User: The target is a DUF4232 domain-containing protein from Streptomyces: TTEGRGRPPCRPANHLAKITEAPHSAGHHHYRVTLTAPRGYASCTLAGSPVDVRFSRDGKDSGLRAGRYGKQGHKVVLKYGHPVHFDIQVPTDARQVRADEVGFTLRAPGGEIPGTSFADGKLRVARGTLVGPVRAG

The starting nanobody, numbered sequentially like the target, is: QVQLQESGGGLVQPGGSLRLSCAASGTIFSLNKMGWYRQAPGKERELVASITAIGFTNYAESVEGRFTISRDNVKNTLYLQMNSLKPEDTAMYYCRDRGTNSWGQGTQVTVSS

A model of the two together, with the target as the first chain:
């Protein structure tokens, strides 16, 4: 195409997201949501923390929602072989709820990306859970 | 409104194979992330496999290499090919449309000699 400028925003259907545990700190449990692109997928952009973040177990919404932290304007590129991630910080001093699924809305420099993304993996979450901005790696 | 109907379950010997199907109606199937879950008696339901609209898959560790999830967006059907079945795979298997959080009624898989 004489195609538009830049890379398109990443669409939810075009990536896999997995949750893994990260080293914990005093006062917080940490998890990482890693997004990977399928082979042959054109590169795409993301920026900032996801919004509308919710946590489910066996398909049942916990009712907990995450806020966000960190700088929201840094653009990253997702492409095959070049994953991106965002982190989840969970306070340890509040009641923990088990979850196996995180639903979220990704963002790009132009705003929210339509559709819901899902990440799979076991975690424990609580009131006050925050998610960070997407970063390369 | 989404309606999901599983089929293909049954009794099979260890090491055998089954192919589960999930027919979907009342949704735009080609846009929805789909998954298979299972629940053994007395246990919590667990994710077995998921697939995005364009075919990107994810598997539970316990089934990786043995099970294959696939979809046919023309027929609006989700499949689970289960090979090298073990008694531990005995469970009710459910399909789920993650976009609408809809579930089927389930199909029983029993693996015993």
């Amino acid at each position: 195409t004489t195609e538009g400028r830049g890379r398109p925003p990443c669409r939810p259907a075009n990536h896999l997201a997995k949750i893994t545990e990260a080293p914990h700190s005093a006062g917080h449990h940490h998890y990482r949501v890693t997004l990977t692109a399928p082979r042959g997928y054109a590169s795409c952009t993301l920026a900032g923390s996801p919004v509308d973040v919710r946590f489910s177990r066996d398909g049942k919404d916990s009712g907990l929602r995450a806020g966000r932290y960190g700088k929201q304007g840094h653009k990253v590129v997702l492409k095959y072989g070049h994953p991106v991630h965002f982190d989840i910080q969970v306070p340890t001093d509040a009641r923990q709820v088990r979850a196996d699924e995180v639903g979220f809305t990704l963002r790009a420099p132009g705003g929210e990306i339509p559709g819901t993304s899902f990440a799979d993996g076991k975690l424990r979450v609580a009131r006050g859970t925050l998610v960070g901005p997407v970063r390369a790696g | 409104q989404v309606q999901l109907q599983e089929s293909g379950g049954g009794l099979v010997q260890p090491g055998g194979s089954l192919r589960l199907s999930c027919a979907a109606s009342g949704t735009i199937f080609s846009l929805n992330k789909m998954g298979w879950y299972r629940q053994a008696p007395g246990k919590e339901r667990e994710l077995v496999a998921s697939i995005t609209a364009i075919g990107f898959t994810n598997y539970a560790e316990s089934v990786e290499g043995r099970f294959t999830i696939s979809r046919d967006n023309v027929k609006n059907t989700l499949y689970l090919q289960m090979n090298s079945l073990k008694p531990e795979d005995t469970a009710m298997y459910y399909c789920r449309d993650r976009g609408t959080n809809s579930w089927g009624q389930g199909t029983q898989v029993t693996v015993s000699s």

All structures and binding effects discussed here are computed predictions, not laboratory measurements.

Binder Asn58, in CDR2, rests against target Leu16 and hydrogen-bonds to target Lys18. Does p.Asn58Gln improve the fit?

Model: Yes, predicted binding improves, and this becomes the baseline. Gln58 keeps the Leu16 contact but loses the hydrogen bond, so the contacts do not explain the gain.

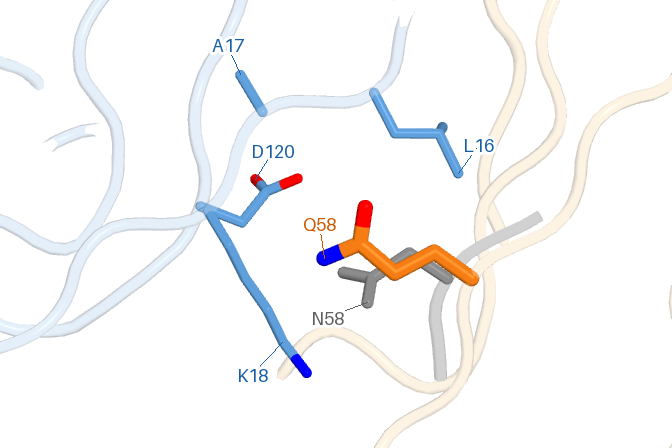
p.Asn58Gln, with the old side chain gray, the new one orange, and target residues including Leu16 and Lys18 blue. The close-ups each come from a single predicted structure, whose polar contacts are dashed; only those that persist from model to model count as bonds in the text.

User: Binder Lys33 in CDR1 and Thr57 in CDR2 graze target Phe118 and Leu16, respectively, while Arg96 in CDR3 forms a salt bridge with target Glu101. Is p.Lys33Gly + p.Thr57Pro + p.Arg96Ile expected to increase affinity?

Model: No; a large decrease is expected, and the binder cannot be placed reliably. Losing the salt bridge may matter, though glycine and proline could also disturb the backbone.

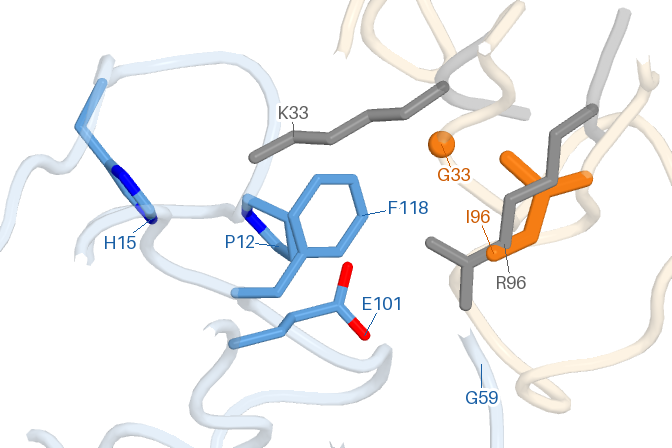
p.Lys33Gly + p.Arg96Ile near target Glu101 and Phe118.

User: Binder Ile28 in CDR1 has no stable contact, Ile54 in CDR2 meets target Ala13, Asn14 and Tyr41, and Gln58 meets target Leu16. Would p.Ile28Asp + p.Ile54Phe + p.Gln58Arg bind better or worse than the baseline?

Model: Much worse, by prediction, with no dependable binding geometry. Larger side chains may crowd CDR2, but no single substitution can be blamed.

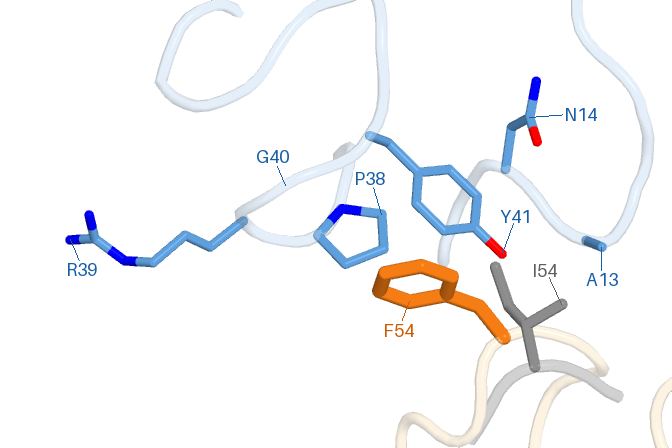
p.Ile54Phe near target Ala13, Asn14 and Tyr41.

User: Binder Phe56 in CDR2 lies against target Leu16 and Pro38. Binder Arg98 in CDR3 pairs with target Glu101 and Asp120 and touches Phe118. Does p.Phe56Leu + p.Arg98Val raise, lower or preserve binding?

Model: It sharply lowers predicted binding, leaving the complex uncertain. Valine cannot replace arginine's salt bridges, a plausible cause, although leucine may contribute.

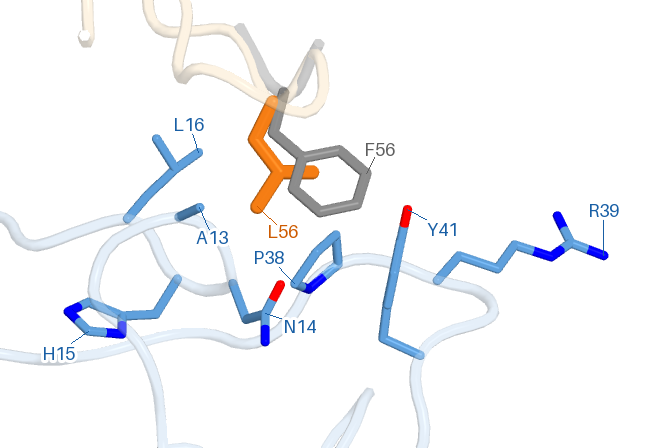
p.Phe56Leu overlaid on the earlier pose, near target Leu16 and Pro38.

User: Binder Lys33 still skims target Phe118, and binder Arg96 pairs with target Glu101. Does p.Lys33Thr + p.Arg96Trp improve complementarity?

Model: No, modelled binding worsens greatly, and no convincing arrangement emerges. Charge loss at 96 is again a suspect, though position 33 changes too.

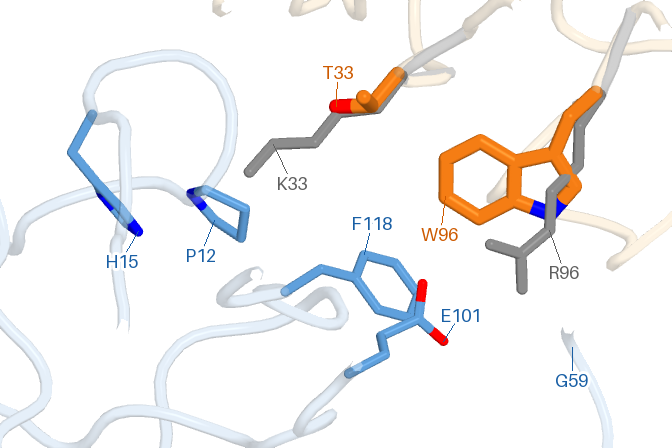
p.Lys33Thr + p.Arg96Trp overlaid on the earlier pose, near target Glu101 and Phe118.

User: Binder Thr52 in CDR2 brushes target Ala13, His15 and Leu16, and binder Gln58 rests on that leucine. Is p.Thr52Val + p.Gln58Asn expected to increase affinity?

Model: Yes, an increase is expected, and both substitutions enter the baseline. Val52 grazes target Ala13 and His15, the restored Asn58 stays against Leu16, and binder Ile54 loses its Ala13 contact. These contacts offer no clear explanation.

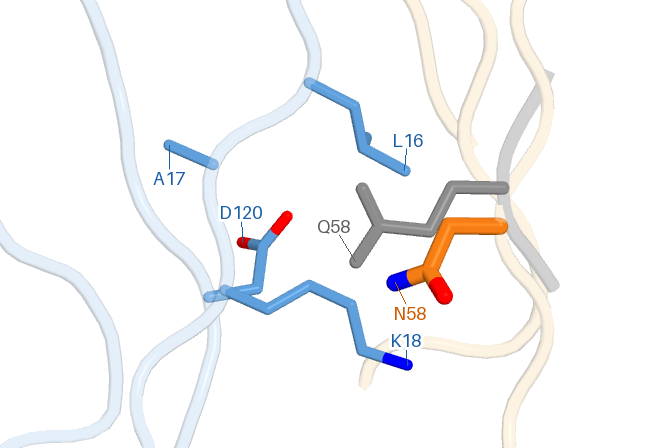
p.Gln58Asn near target Leu16 and Lys18.

User: Binder Lys33 now sits against target Phe118. Would p.Lys33Leu bind better or worse?

Model: Far worse, according to the prediction. Leu33 still meets Phe118, but binder Arg45, Leu47 and Phe56 lose their packing against target Asp58, Asp120 and His15, respectively. A branched hydrophobic residue here may shift the whole binder.

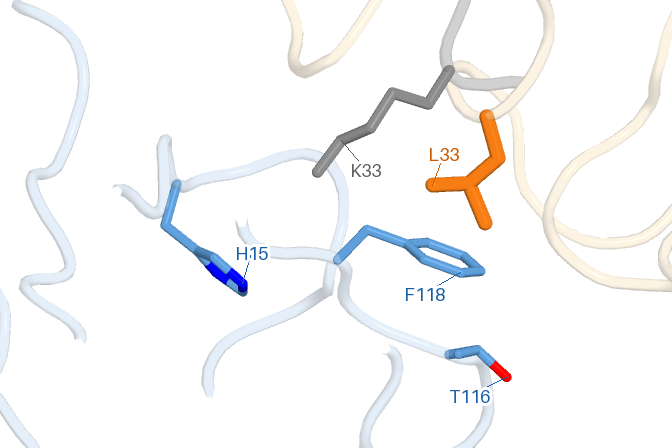
p.Lys33Leu near target His15, Thr116 and Phe118.

User: Consider p.Asn101Tyr in CDR3, where the asparagine hydrogen-bonds to the backbone of target Gly59. Does it raise, lower or preserve binding?

Model: It lowers computed binding substantially. Tyr101 reaches target Phe118, and binder Arg96 and Trp103 settle against Gly59, but the hydrogen bond disappears, as does binder Arg45's salt bridge to target Asp58. The added packing apparently cannot repay those polar losses.

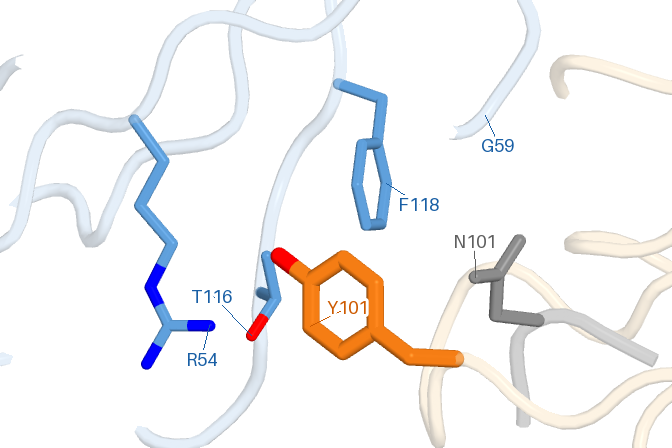
p.Asn101Tyr near target Gly59 and Phe118.

User: With binder Lys33 still against target Phe118, does p.Lys33Asn improve the fit?

Model: Yes, predicted binding improves, and Asn33 joins the baseline. It also touches Phe118, so the contacts leave the gain unexplained. Perhaps a short, neutral, polar side chain is easier to accommodate.

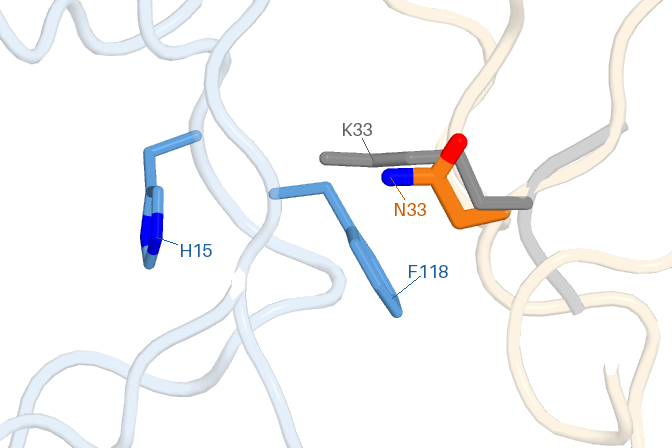
p.Lys33Asn near target His15 and Phe118.

User: In CDR2, Ser50 lightly contacts target Asp120, while Phe56 covers target His15, Leu16 and Thr36 through Pro38. Is p.Ser50Lys + p.Phe56Arg expected to increase affinity?

Model: No; a steep decrease is expected, with no trustworthy placement. Long, charged side chains may be costly to bury here, particularly against nonpolar Leu16 and Pro38.

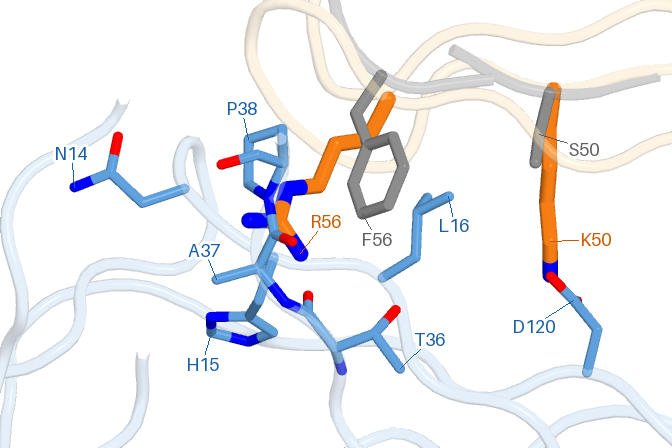
p.Ser50Lys + p.Phe56Arg overlaid on the earlier pose, near target Leu16, Pro38 and Asp120.

User: Binder Ser50 grazes target Asp120, Asn58 touches target Leu16 and hydrogen-bonds to Lys18, and binder Asn101 bonds to target Gly59. Would p.Ser50Gly + p.Asn58Arg + p.Asn101His bind better or worse?

Model: Much worse in the model. Gly50 and Arg58 have no lasting contacts, and His101 only skims target Arg54. Binder Trp103 gains contact with Gly59, but framework Arg45 and Leu47 release target Asp58 and Asp120. Losing the asparagines' hydrogen bonds may loosen the wider interface.

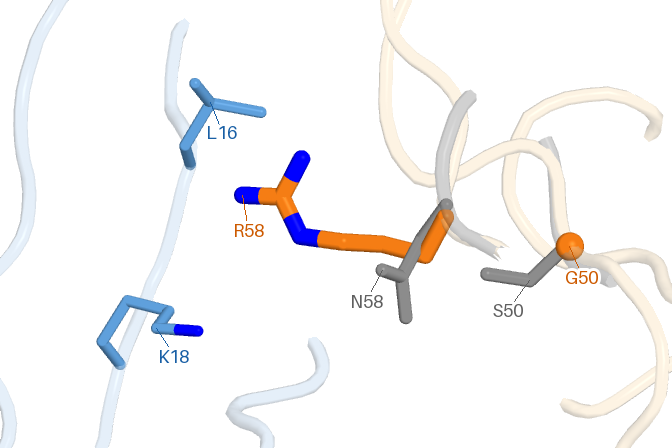
p.Ser50Gly + p.Asn58Arg near target Leu16 and Lys18, with the old binder overlaid on the new pose.

User: Binder Asn33 rests on target Phe118. Does p.Asn33Arg raise, lower or preserve binding?

Model: It lowers predicted binding. Arg33 keeps that contact and adds a hydrogen bond to Phe118's backbone, but binder Ile54 loses target Asn14 and Pro38. The longer side chain may gain its bond at CDR2's expense.

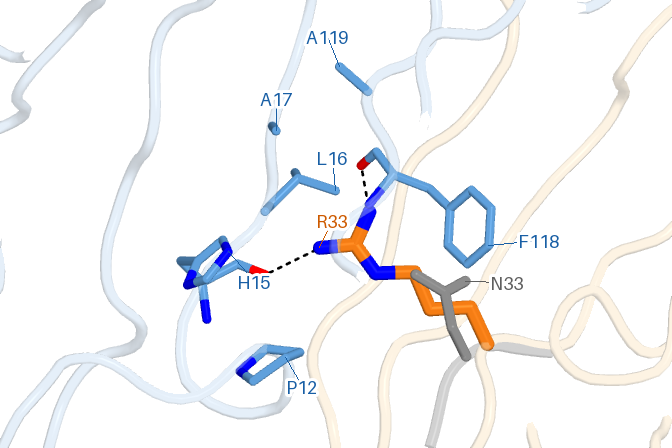
p.Asn33Arg near target His15 and Phe118.

User: Binder Val52 touches target Ala13; Ile54 meets target Ala13, Asn14, Pro38 and Tyr41; and Phe56 covers the target patch around Leu16 and Pro38. Does p.Val52Ile + p.Ile54Thr + p.Phe56Trp improve complementarity?

Model: No, computed binding worsens greatly. Ile52 meets target Leu16, and Thr54 hydrogen-bonds to target Tyr41 and the Ala13 backbone. However, Trp56 retains only Leu16 and Pro38, and binder Arg45 loses its salt bridge to target Asp58. Extra bulk at 52 and 56 may prevent close seating.

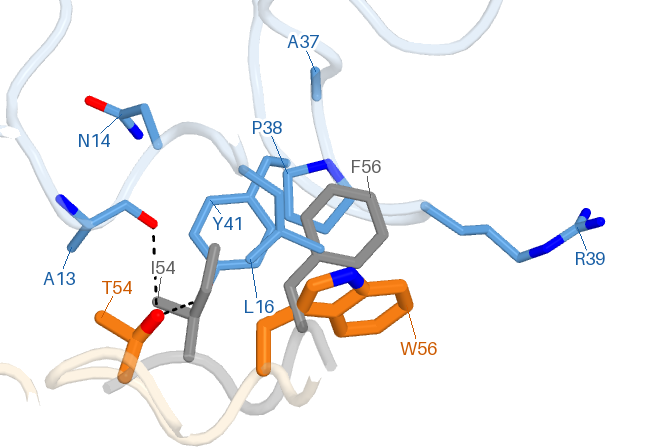
p.Ile54Thr + p.Phe56Trp near target Ala13, Leu16, Pro38 and Tyr41.

User: Starting from those same baseline contacts, is p.Val52Thr + p.Ile54Thr + p.Phe56Val expected to increase affinity?

Model: Yes, a large increase is expected, and all three enter the baseline. Both threonines hydrogen-bond to the backbone of target Ala13, and Thr54 also bonds to target Asn14 and Tyr41. Val56 nestles among target Asn14, His15, Leu16, Pro38 and Tyr41, although binder Asn58 loses its bond to target Lys18.

The previous step also includes Thr54, so the difference between them lies at 52, 56 or both. Smaller side chains may let the hydroxyl groups sit snugly against the target's loops.

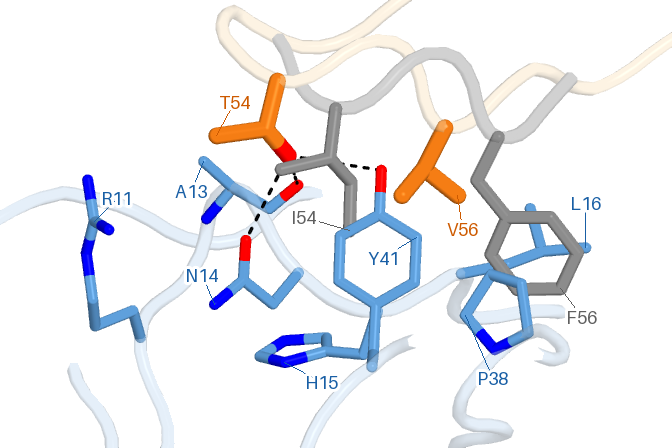
p.Ile54Thr + p.Phe56Val near target Ala13, Asn14, Leu16 and Tyr41.

User: Binder Arg96 retains its salt bridge to target Glu101. Would p.Arg96Ser bind better or worse?

Model: Far worse, by prediction, and the binder's position becomes uncertain. This step isolates Arg96, supporting the inference that its charge and reach anchor the interface.

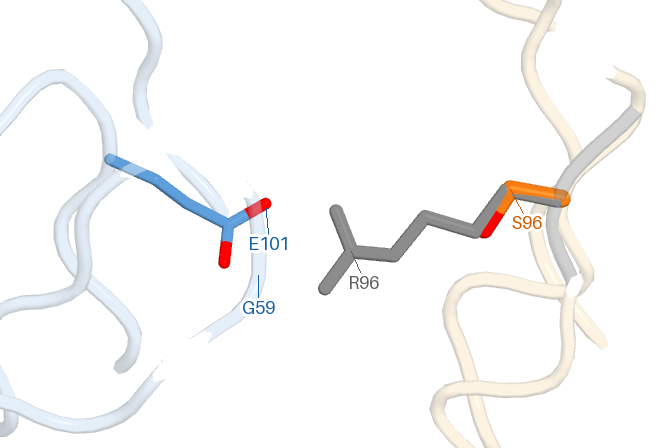
p.Arg96Ser overlaid on the earlier pose, near target Gly59 and Glu101.

User: Binder Thr52 touches target Ala13 and bonds to its backbone. Does p.Thr52Arg raise, lower or preserve binding?

Model: It lowers modelled binding severely, with no reliable complex. Since valine is tolerated here without a hydroxyl, arginine's size or charge is a likelier cause than the lost bond alone.

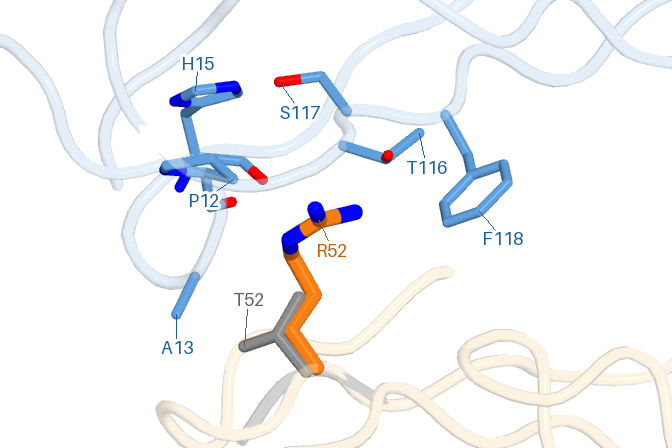
p.Thr52Arg overlaid on the earlier pose, near target Ala13, His15 and Phe118.

User: Binder Thr52 holds target Ala13, while binder Arg98 engages target Glu101, Asp120 and Phe118. Does p.Thr52Trp + p.Arg98Tyr improve the fit?

Model: No, predicted binding worsens greatly, and new contacts cannot be assigned with confidence. Crowding at 52, lost salt bridges at 98 or both could be responsible.

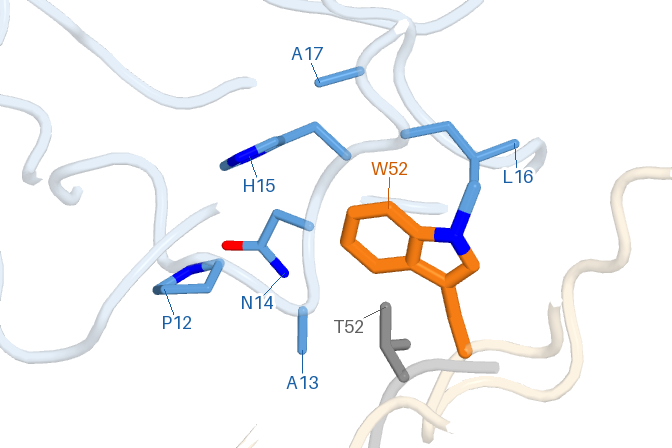
p.Thr52Trp near target Ala13, His15 and Leu16.

User: Binder Thr54 hydrogen-bonds to target Ala13, Asn14 and Tyr41. Is p.Thr54Met expected to increase affinity?

Model: No; a decrease is expected. Met54 still touches Ala13 and bonds to Tyr41 through its own backbone, but the other hydrogen bonds vanish. This suggests that threonine's hydroxyl adds something packing cannot supply.

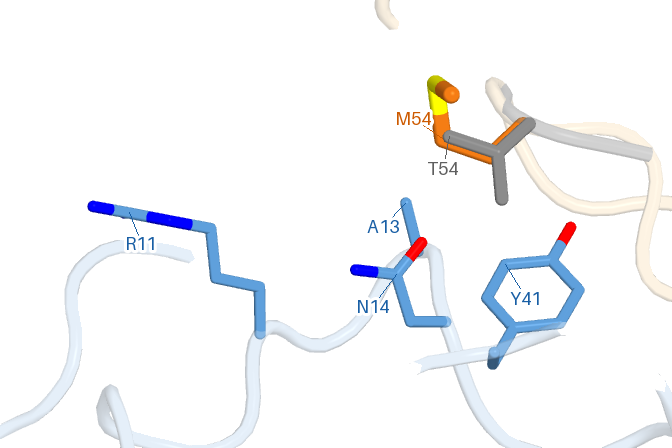
p.Thr54Met near target Ala13, Asn14 and Tyr41.

User: Which design is best overall, and what does this target want?

Model: The best carries p.Lys33Asn + p.Ile54Thr + p.Phe56Val, has a confidently modelled interface, and is predicted to bind far better than the start: QVQLQESGGGLVQPGGSLRLSCAASGTIFSLNNMGWYRQAPGKERELVASITATGVTNYAESVEGRFTISRDNVKNTLYLQMNSLKPEDTAMYYCRDRGTNSWGQGTQVTVSS

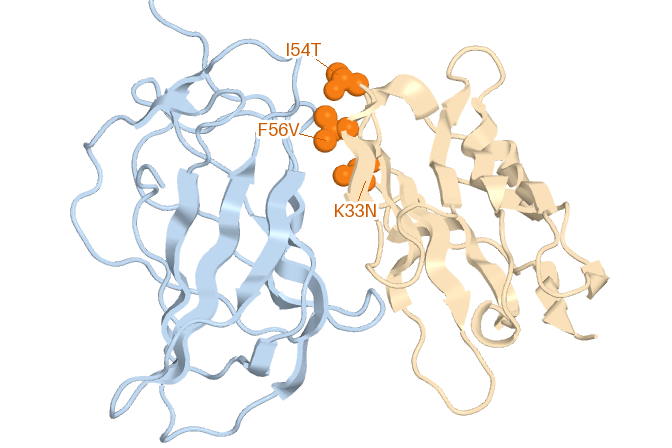
The final complex, with the target pale blue, the binder pale orange, and side chains that differ from the start as orange spheres.

The predictions favor a compact CDR2, with threonines at 52 and 54 bonding to the target loops around Ala13 and Tyr41, and valine at 56 against target Leu16 and Pro38. The support for that trio comes mainly from their combination. They also favor binder asparagines at 33 beside target Phe118 and at 101 beside target Gly59. Binder Asn58 touches target Leu16 and now bonds to Asp120, though glutamine is also accommodated earlier.

Elsewhere, they favor matched charges. Binder Arg96 and Arg98 pair with target Glu101, and Arg98 also reaches target Asp120. In the framework, which no step alters, Glu44 pairs with target Arg57 and Arg98, Arg45 pairs with target Asp58, and Leu47 rests on target Asp120.

The predictions disfavor removing the CDR3 arginines, putting leucine or arginine at 33, and adding bulk in CDR2 or at binder position 101, even when a larger side chain gains a contact of its own.